Interviewer: The target is ribosome-binding factor A from Heliobacterium modesticaldum.

Target sequence: MAGHRMARMAEEIKRELARLLRDEMKDPRLGFVSITAVEVSGDGRHAKVYVSVMGDESARDNSQAALKQATGFLRTELSKSLRVRYVPELVFLSDLSIERGTRIARLLTEMENHDDAEAPR

Starting binder: SKLERLLRMRREAEEFFERKLREILEAEDESDEAKKRALKLLPDHHEQISGQAAKKIKDAREERRRRQ

This is the structural model for those sequences.
């Protein structure tokens, strides 16, 4: 009974955050960012928001900085949409699942060979 | 220009989606659970990014029109 409500809330937060990132974020440092999952803590005080950022490492750093700076704005917008008494604090975490599935697995194998090969220099 | 950069980024995102989808569908030795997870996530990722690109391009065109 309570588990269905928390899962539904996480789903609503994901949908609303995806719309806010598309329609309301104007920070030029924010690149292309997708939300892969939202997990709300048991006490409802925190929401882990997993994000995938397209681009190189610099694009990832800039987007993470923009998201971190925008957490207050995003919470305020969520409070308008969700009709809840308390909006969880947002924590943005990197999700590398897609990158690890194919291309990163090959790169990690190449790095392991170099690290184990006792590079002299 | 900003608009040309945004159009290029949109094209790169489309090519990334097509390439990843092909890699997942052609991976015969990959685990079935990993394939199912990736096939579930990748279309949603693509829709979110495509929507963001379309919005940014629309805004950039409107901004350029105002600055004439």
């Amino acid at each position: 009974m309570a588990g269905h409500r928390m899962a539904r809330m996480a789903e609503e937060i994901k949908r609303e955050l995806a719309r806010l990132l598309r329609d309301e974020m104007k920070d030029p440092r924010l690149g292309f960012v997708s939300i892969t999952a939202v997990e709300v803590s048991g006490d409802g005080r925190h929401a882990k928001v997993y994000v995938s950022v397209m681009g190189d490492e610099s694009a990832r750093d800039n987007s993470q900085a923009a998201l971190k700076q925008a957490t207050g704005f995003l919470r305020t917008e969520l409070s308008k949409s969700l009709r809840v008494r308390y909006v969880p604090e947002l924590v943005f975490l990197s999700d590398l699942s897609i990158e690890r599935g194919t291309r990163i697995a090959r790169l990690l194998t190449e790095m392991e060979n170099h690290d184990d090969a006792e590079a002299p220099r | 220009s900003k608009l040309e950069r945004l159009l290029r980024m949109r094209r790169e995102a489309e090519e990334f989606f097509e390439r990843k989808l092909r890699e997942i569908l052609e991976a015969e030795d990959e685990s079935d659970e990993a394939k199912k997870r990736a096939l579930k996530l990748l279309p949603d990722h693509h829709e979110q990014i495509s929507g963001q690109a379309a919005k940014k391009i629309k805004d950039a065109r409107e901004e350029r029109r105002r600055r004439q």

Designer: All structures and binding effects here are computed estimates that experiments would have to confirm.

Interviewer: The first trial edits the binder with R5E/A53I/K56R. How does it fare?

Designer: It scores above the starting design and becomes the reference, the running best on which edits are made. In the binder's second helix, I53 offers target F32 a larger hydrophobic surface than alanine does. R56 keeps the lysine's packing on F32 and adds hydrogen bonds to the backbone of target L30 and G31. Position 5, in the first helix, has no steady target contact either way. The edits arrive together, so none can take the credit alone.

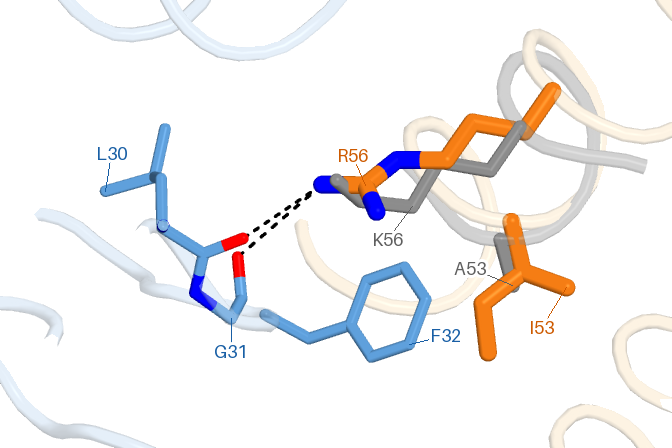
K56R and A53I beside target L30, G31 and F32, with old side chains in gray, new ones in orange and target residues in blue. Throughout, dashed lines are the polar contacts of just the one model drawn; the text goes by what most predictions agree on, which may be fewer bonds.

Interviewer: What about E28Q, in the binder's loop?

Designer: It is predicted to be neutral. The edit removes a negative charge while keeping a similar shape, and neither side chain settles against the target. The reference keeps E28.

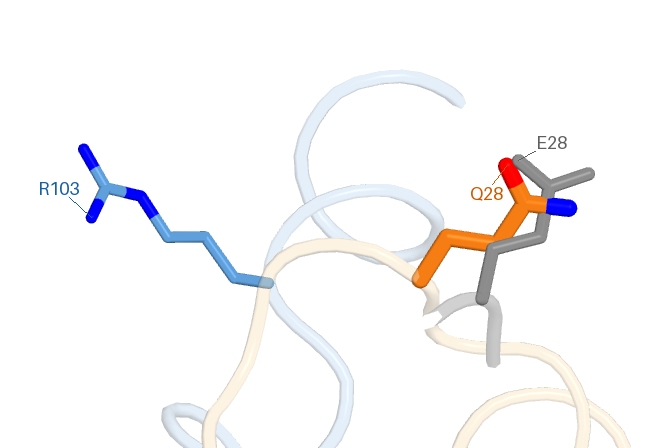
E28Q, shown with target R103.

Interviewer: And M9Q, in the first helix?

Designer: That one is predicted to be beneficial, and Q9 is carried forward. Methionine and glutamine both pack on target F32, so the contacts don't explain the gain. A polar tip may suit a partly exposed position, but that is an inference.

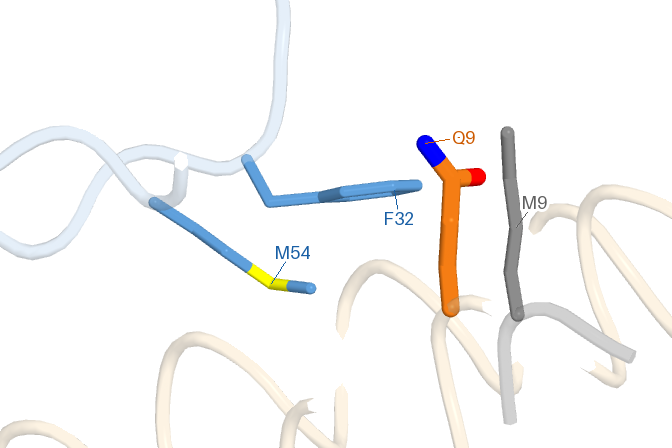
M9Q, shown with target F32 and M54.

Interviewer: What does Q52L do in the second helix?

Designer: It scores below the reference and is dropped. Q52 packs on target R22 and F32 and hydrogen-bonds to the backbone of V33. Leucine keeps the packing and extends it to V33, but cannot form the bond. Elsewhere, binder F16 gains contact with target M54, while binder I49 loses target S34. The likely lesson is that extra hydrophobic contact doesn't compensate for leaving a backbone polar group without its partner.

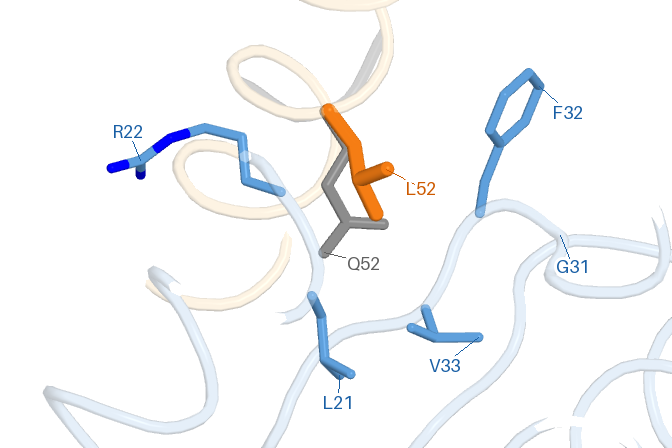
Q52L among target L21, R22, G31, F32 and V33.

Interviewer: How about E12T/L41Y/Q52E?

Designer: It scores far below the reference, so none of it is kept. In the reference, binder E12 grazes target M54, L41 rests on target I98, and Q52 bonds to the target's V33 backbone. The variant has no reliably predicted placement, so I can't describe its contacts. Glutamate lacks glutamine's hydrogen-bond donor, which could matter at 52, but the branched threonine or bulky tyrosine could also be responsible.

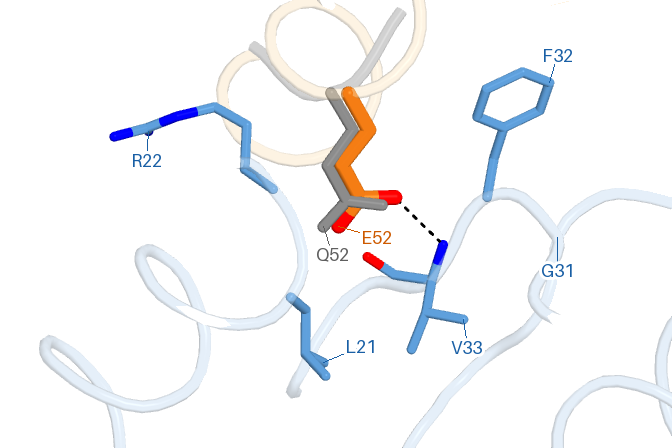
Q52E, shown with target L21, R22, G31, F32 and V33.

Interviewer: Back at position 9, what happens with Q9R?

Designer: The prediction is neutral, and Q9 stays. Arginine still packs on target F32, and its longer side chain reaches M54, adding packing and a backbone hydrogen bond. Meanwhile, binder Q48 loses its packing on target I35. The position seems to accept either polar residue, with no net reward for the added reach.

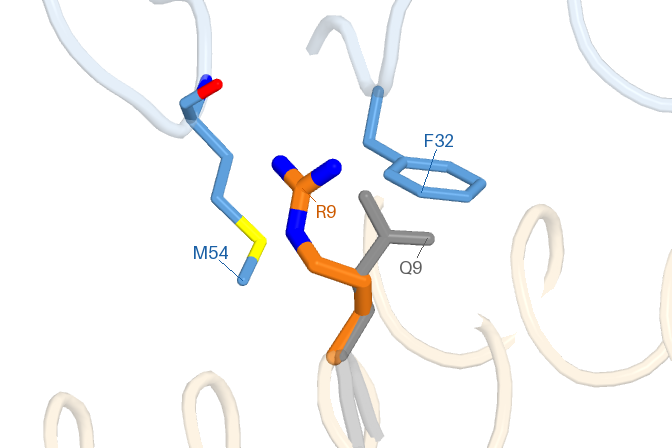
Q9R beside target F32 and M54.

Interviewer: Does reversing a loop charge with E30R matter?

Designer: It scores level with the reference and isn't adopted. The glutamate only brushes target I104 and L108, whereas the arginine lies against target G101. Neither forms a salt bridge with the target, which may be why the sign of the charge matters so little.

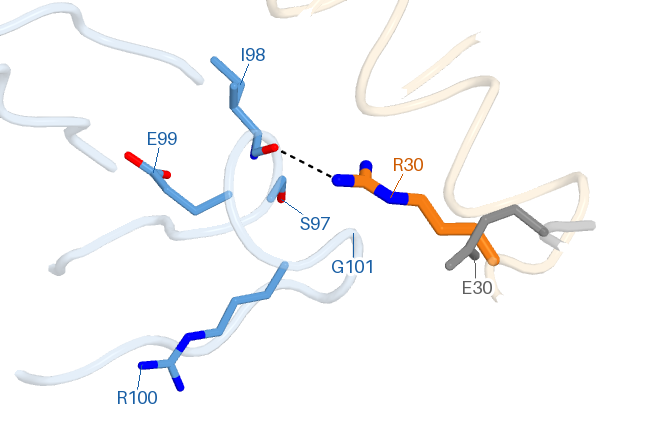
E30R near target S97, I98, E99, R100 and G101, with the old binder laid onto the new pose.

Interviewer: And L42I, in the second helix?

Designer: It is predicted to be deleterious, so L42 stays. Leucine makes only glancing contact with target I98, and isoleucine has no steady contact at all. Binder L41 also comes off I98, and Q48 loses its packing on target I35. Isoleucine branches close to the backbone and suits a helix less well, so the cost may lie in how this stretch of the binder is held.

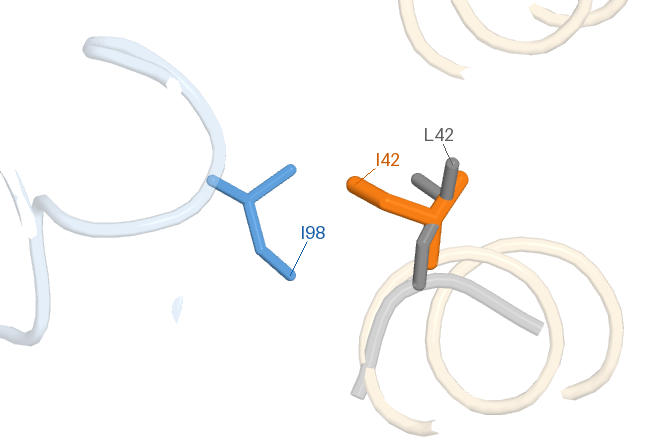
L42I, shown with target I98.

Interviewer: What comes of E12I, in the first helix?

Designer: This edit is predicted to be neutral. Isoleucine turns the glutamate's faint touch on target M54 into real packing. That is a sensible hydrophobic pairing, but perhaps too peripheral to count, and the reference keeps E12.

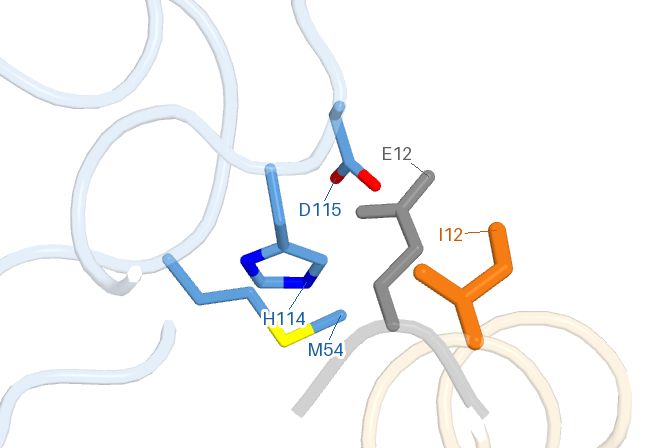
E12I, shown with target M54, H114 and D115.

Interviewer: How does K55E fare, in the second helix?

Designer: It scores about the same as the reference, which keeps K55. The lysine packs on target R22 but sits near the positive K26. Glutamate gives up that packing and sits near the target's negative D23, apparently exchanging one repulsion for another. Elsewhere, binder Q52 picks up target L21, and Q48 loses its packing on target I35.

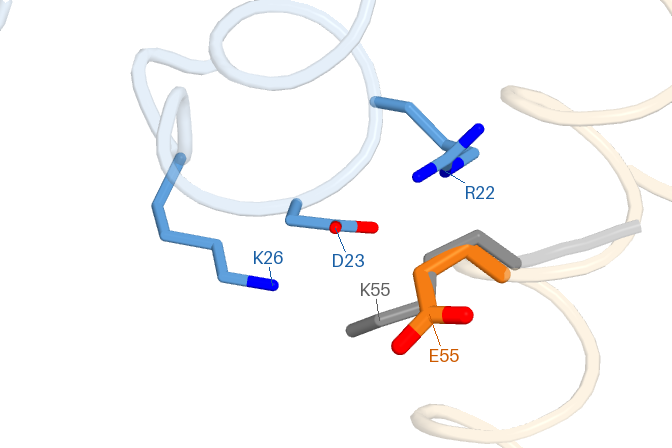
K55E beside target R22, D23 and K26.

Interviewer: What about L6F/Q48K/I49V?

Designer: The combination is predicted to be strongly deleterious and is discarded. Binder K48 still packs on target S34 but loses the glutamine's packing and backbone hydrogen bond at I35. The smaller V49 keeps target F32 and M54 but no longer reaches V33 or S34. F6 lacks even the leucine's light touch on F32.

The binder also loses D44's salt bridge to target K14 and R56's bond to target G31, although H45 gains packing on target V53 and M54. A poorer fit along the target's strand is plausible, but no single edit is isolated.

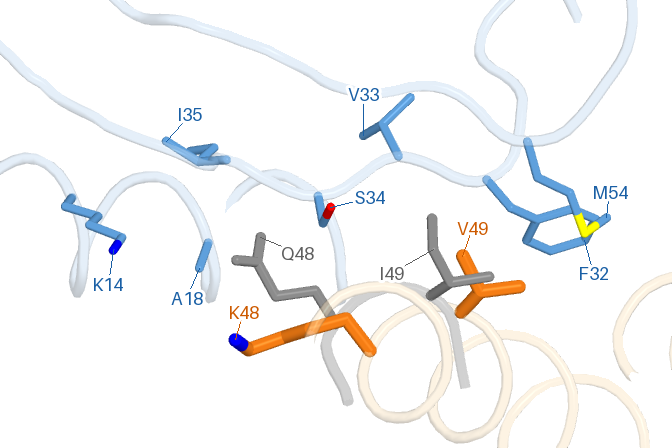
I49V and Q48K among target K14, A18, F32, V33, S34, I35 and M54.

Interviewer: And Q9H/E30A/L42P?

Designer: It scores below the reference and is set aside. The binder shifts on the target: H9 packs on target M54 as well as F32, A30 settles on L108, and P42 grazes I104 instead of I98. Binder F16 gains target E99, and K20 and I24 gain I104, while A13, L41 and Q48 lose their packing on target M54, I98 and I35, respectively. Proline disrupts helical hydrogen bonding, so it is a suspect, consistent with L42I, but the other edits may contribute.

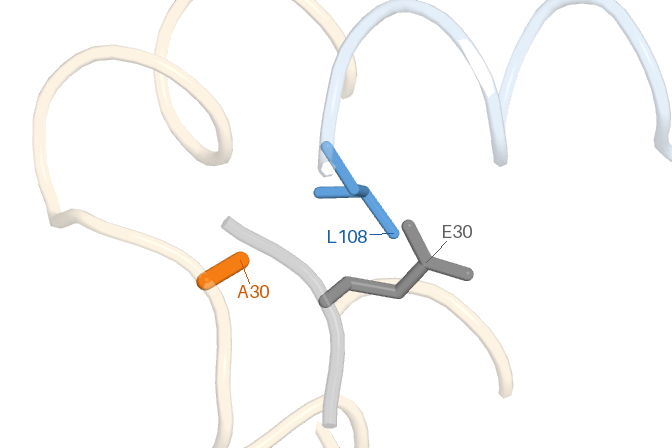
E30A beside target L108, with the old binder laid onto the new pose.

Interviewer: What does P43Y do, in the same helix?

Designer: It scores above the reference, and Y43 is carried forward. Neither residue has a steady target contact, and binder L41 even loses its packing on target I98, so the contacts offer no explanation. Replacing proline restores a backbone hydrogen-bond donor and may let the helix form more regularly. Whether tyrosine itself matters is untested.

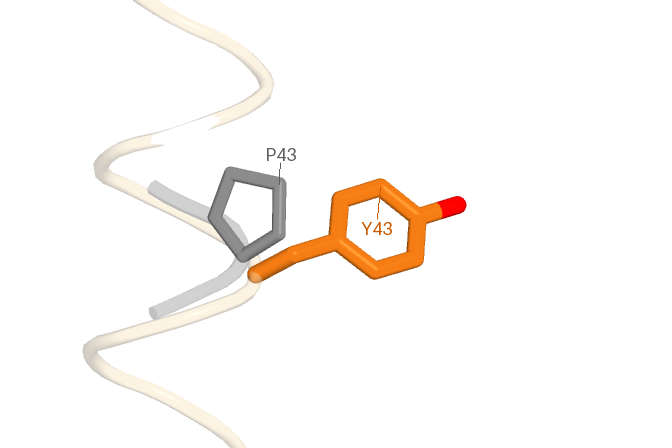
P43Y, with no target residue close enough to be drawn.

Interviewer: How about E18D, in the first helix?

Designer: The edit is predicted to be neutral, and E18 stays. Aspartate keeps the charge on a shorter side chain, and neither residue engages the target.

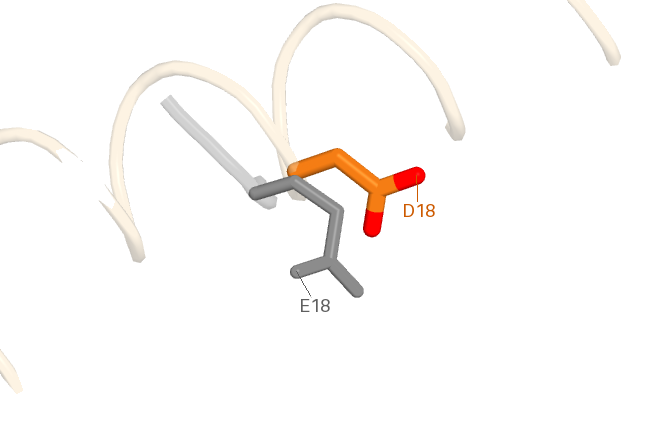
E18D, with no target residue near enough to appear.

Interviewer: What happens with I49N alone?

Designer: It scores far below the reference, so I49 is retained. The isoleucine packs against target F32, V33, S34 and M54, while asparagine only skims them. Binder E12 and A13, which rest on M54 in the current reference, lose that contact too. This largely nonpolar patch appears to need a hydrophobic side chain big enough to fill it. That also fits the earlier variant containing I49V.

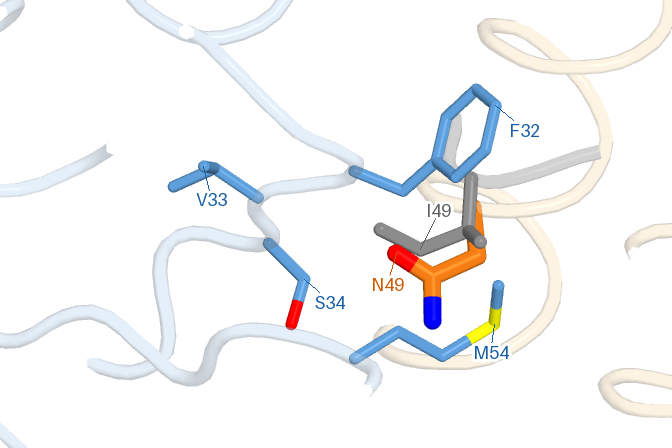
I49N among target F32, V33, S34 and M54.

Interviewer: And G51E, further along that helix?

Designer: It scores on a par with the reference and isn't kept. Glycine hardly meets target R22, whereas glutamate forms a salt bridge with it. Exposed salt bridges compete with water and often add little, which may be the case here.

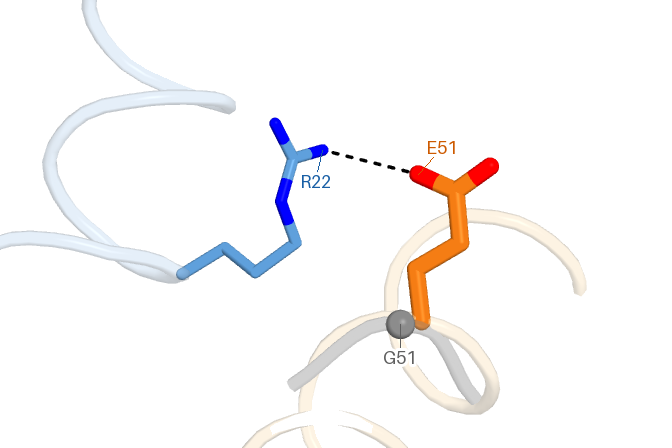
G51E beside target R22.

Interviewer: What if R56K restores the original lysine?

Designer: That is predicted to be neutral, and R56 stays. Lysine keeps the packing on target F32 but loses the backbone hydrogen bonds to L30 and G31, while binder R37 gains contact with target L108. Those bonds seem dispensable in this setting, so we shouldn't assume they drove the first trial's gain.

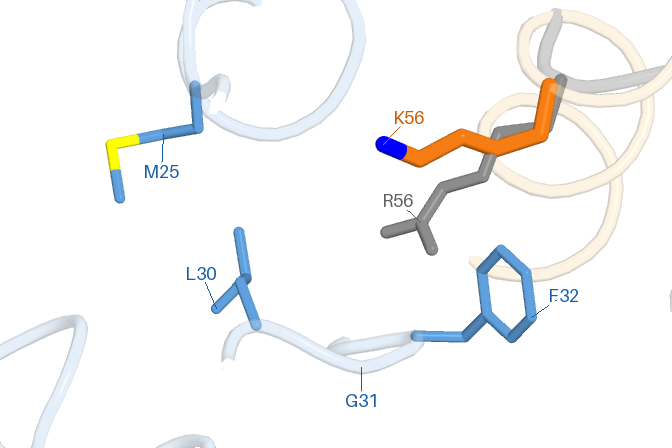
R56K, shown with target M25, L30, G31 and F32.

Interviewer: And I53V?

Designer: It scores much like the reference, which keeps I53. Valine still packs on target F32, although binder E12 and A13 come off target M54. Either branched hydrophobic residue seems adequate here. I49N loses those same M54 contacts, which suggests that its large penalty comes mainly from position 49 itself.

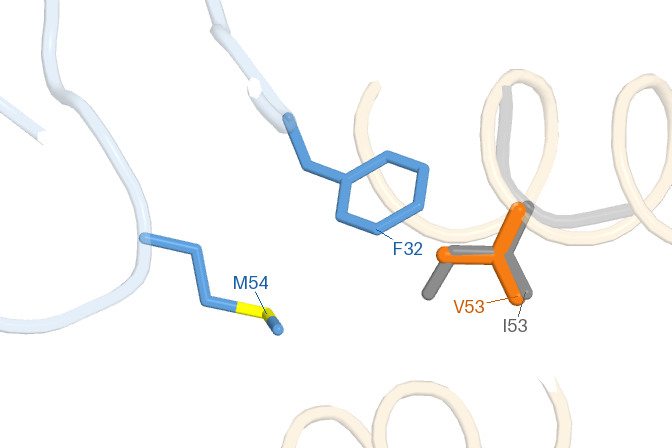
I53V beside target F32 and M54.

Interviewer: Which design comes out best overall?

Designer: The one carrying R5E/M9Q/P43Y/A53I/K56R. It scores far above the starting design and has a confidently predicted interface.

Final binder: SKLEELLRQRREAEEFFERKLREILEAEDESDEAKKRALKLLYDHHEQISGQIAKRIKDAREERRRRQ

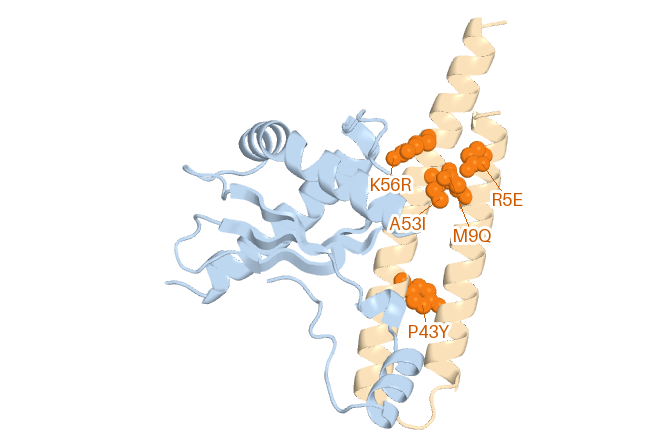
The whole final complex, with the target in pale blue, the binder in pale orange and the side chains that differ from the start as orange spheres.

Interviewer: So what does this target want from a binder?

Designer: The predictions favor a helix laid along the target's strand from F32 to I35, combining hydrophobic packing with hydrogen bonds to its backbone. The clearest preferences are isoleucine at binder position 49, covering target F32, V33, S34 and M54, and glutamine at 52, bonding to V33. Binder Q48 bonds to target I35, H45 to S34, and D44 pairs with K14. These look worth keeping, though none is tested alone.

Around target F32, the predictions favor glutamine or arginine at binder position 9, isoleucine or valine at 53, and arginine or lysine at 56. The first helix adds support, with E12 and A13 on target M54, F16 on I98, and K20 bonding to the backbone of E99. Leucine is preferred at binder position 42, and tyrosine over proline at 43, perhaps for the helix's sake.

The predictions argue against a small polar residue at 49, a side chain at 52 that cannot make the backbone bond, and probably proline at 42 or 43. Extra contacts or charge changes at the margins, as at binder positions 12, 30, 51 and 55, bring no predicted gain.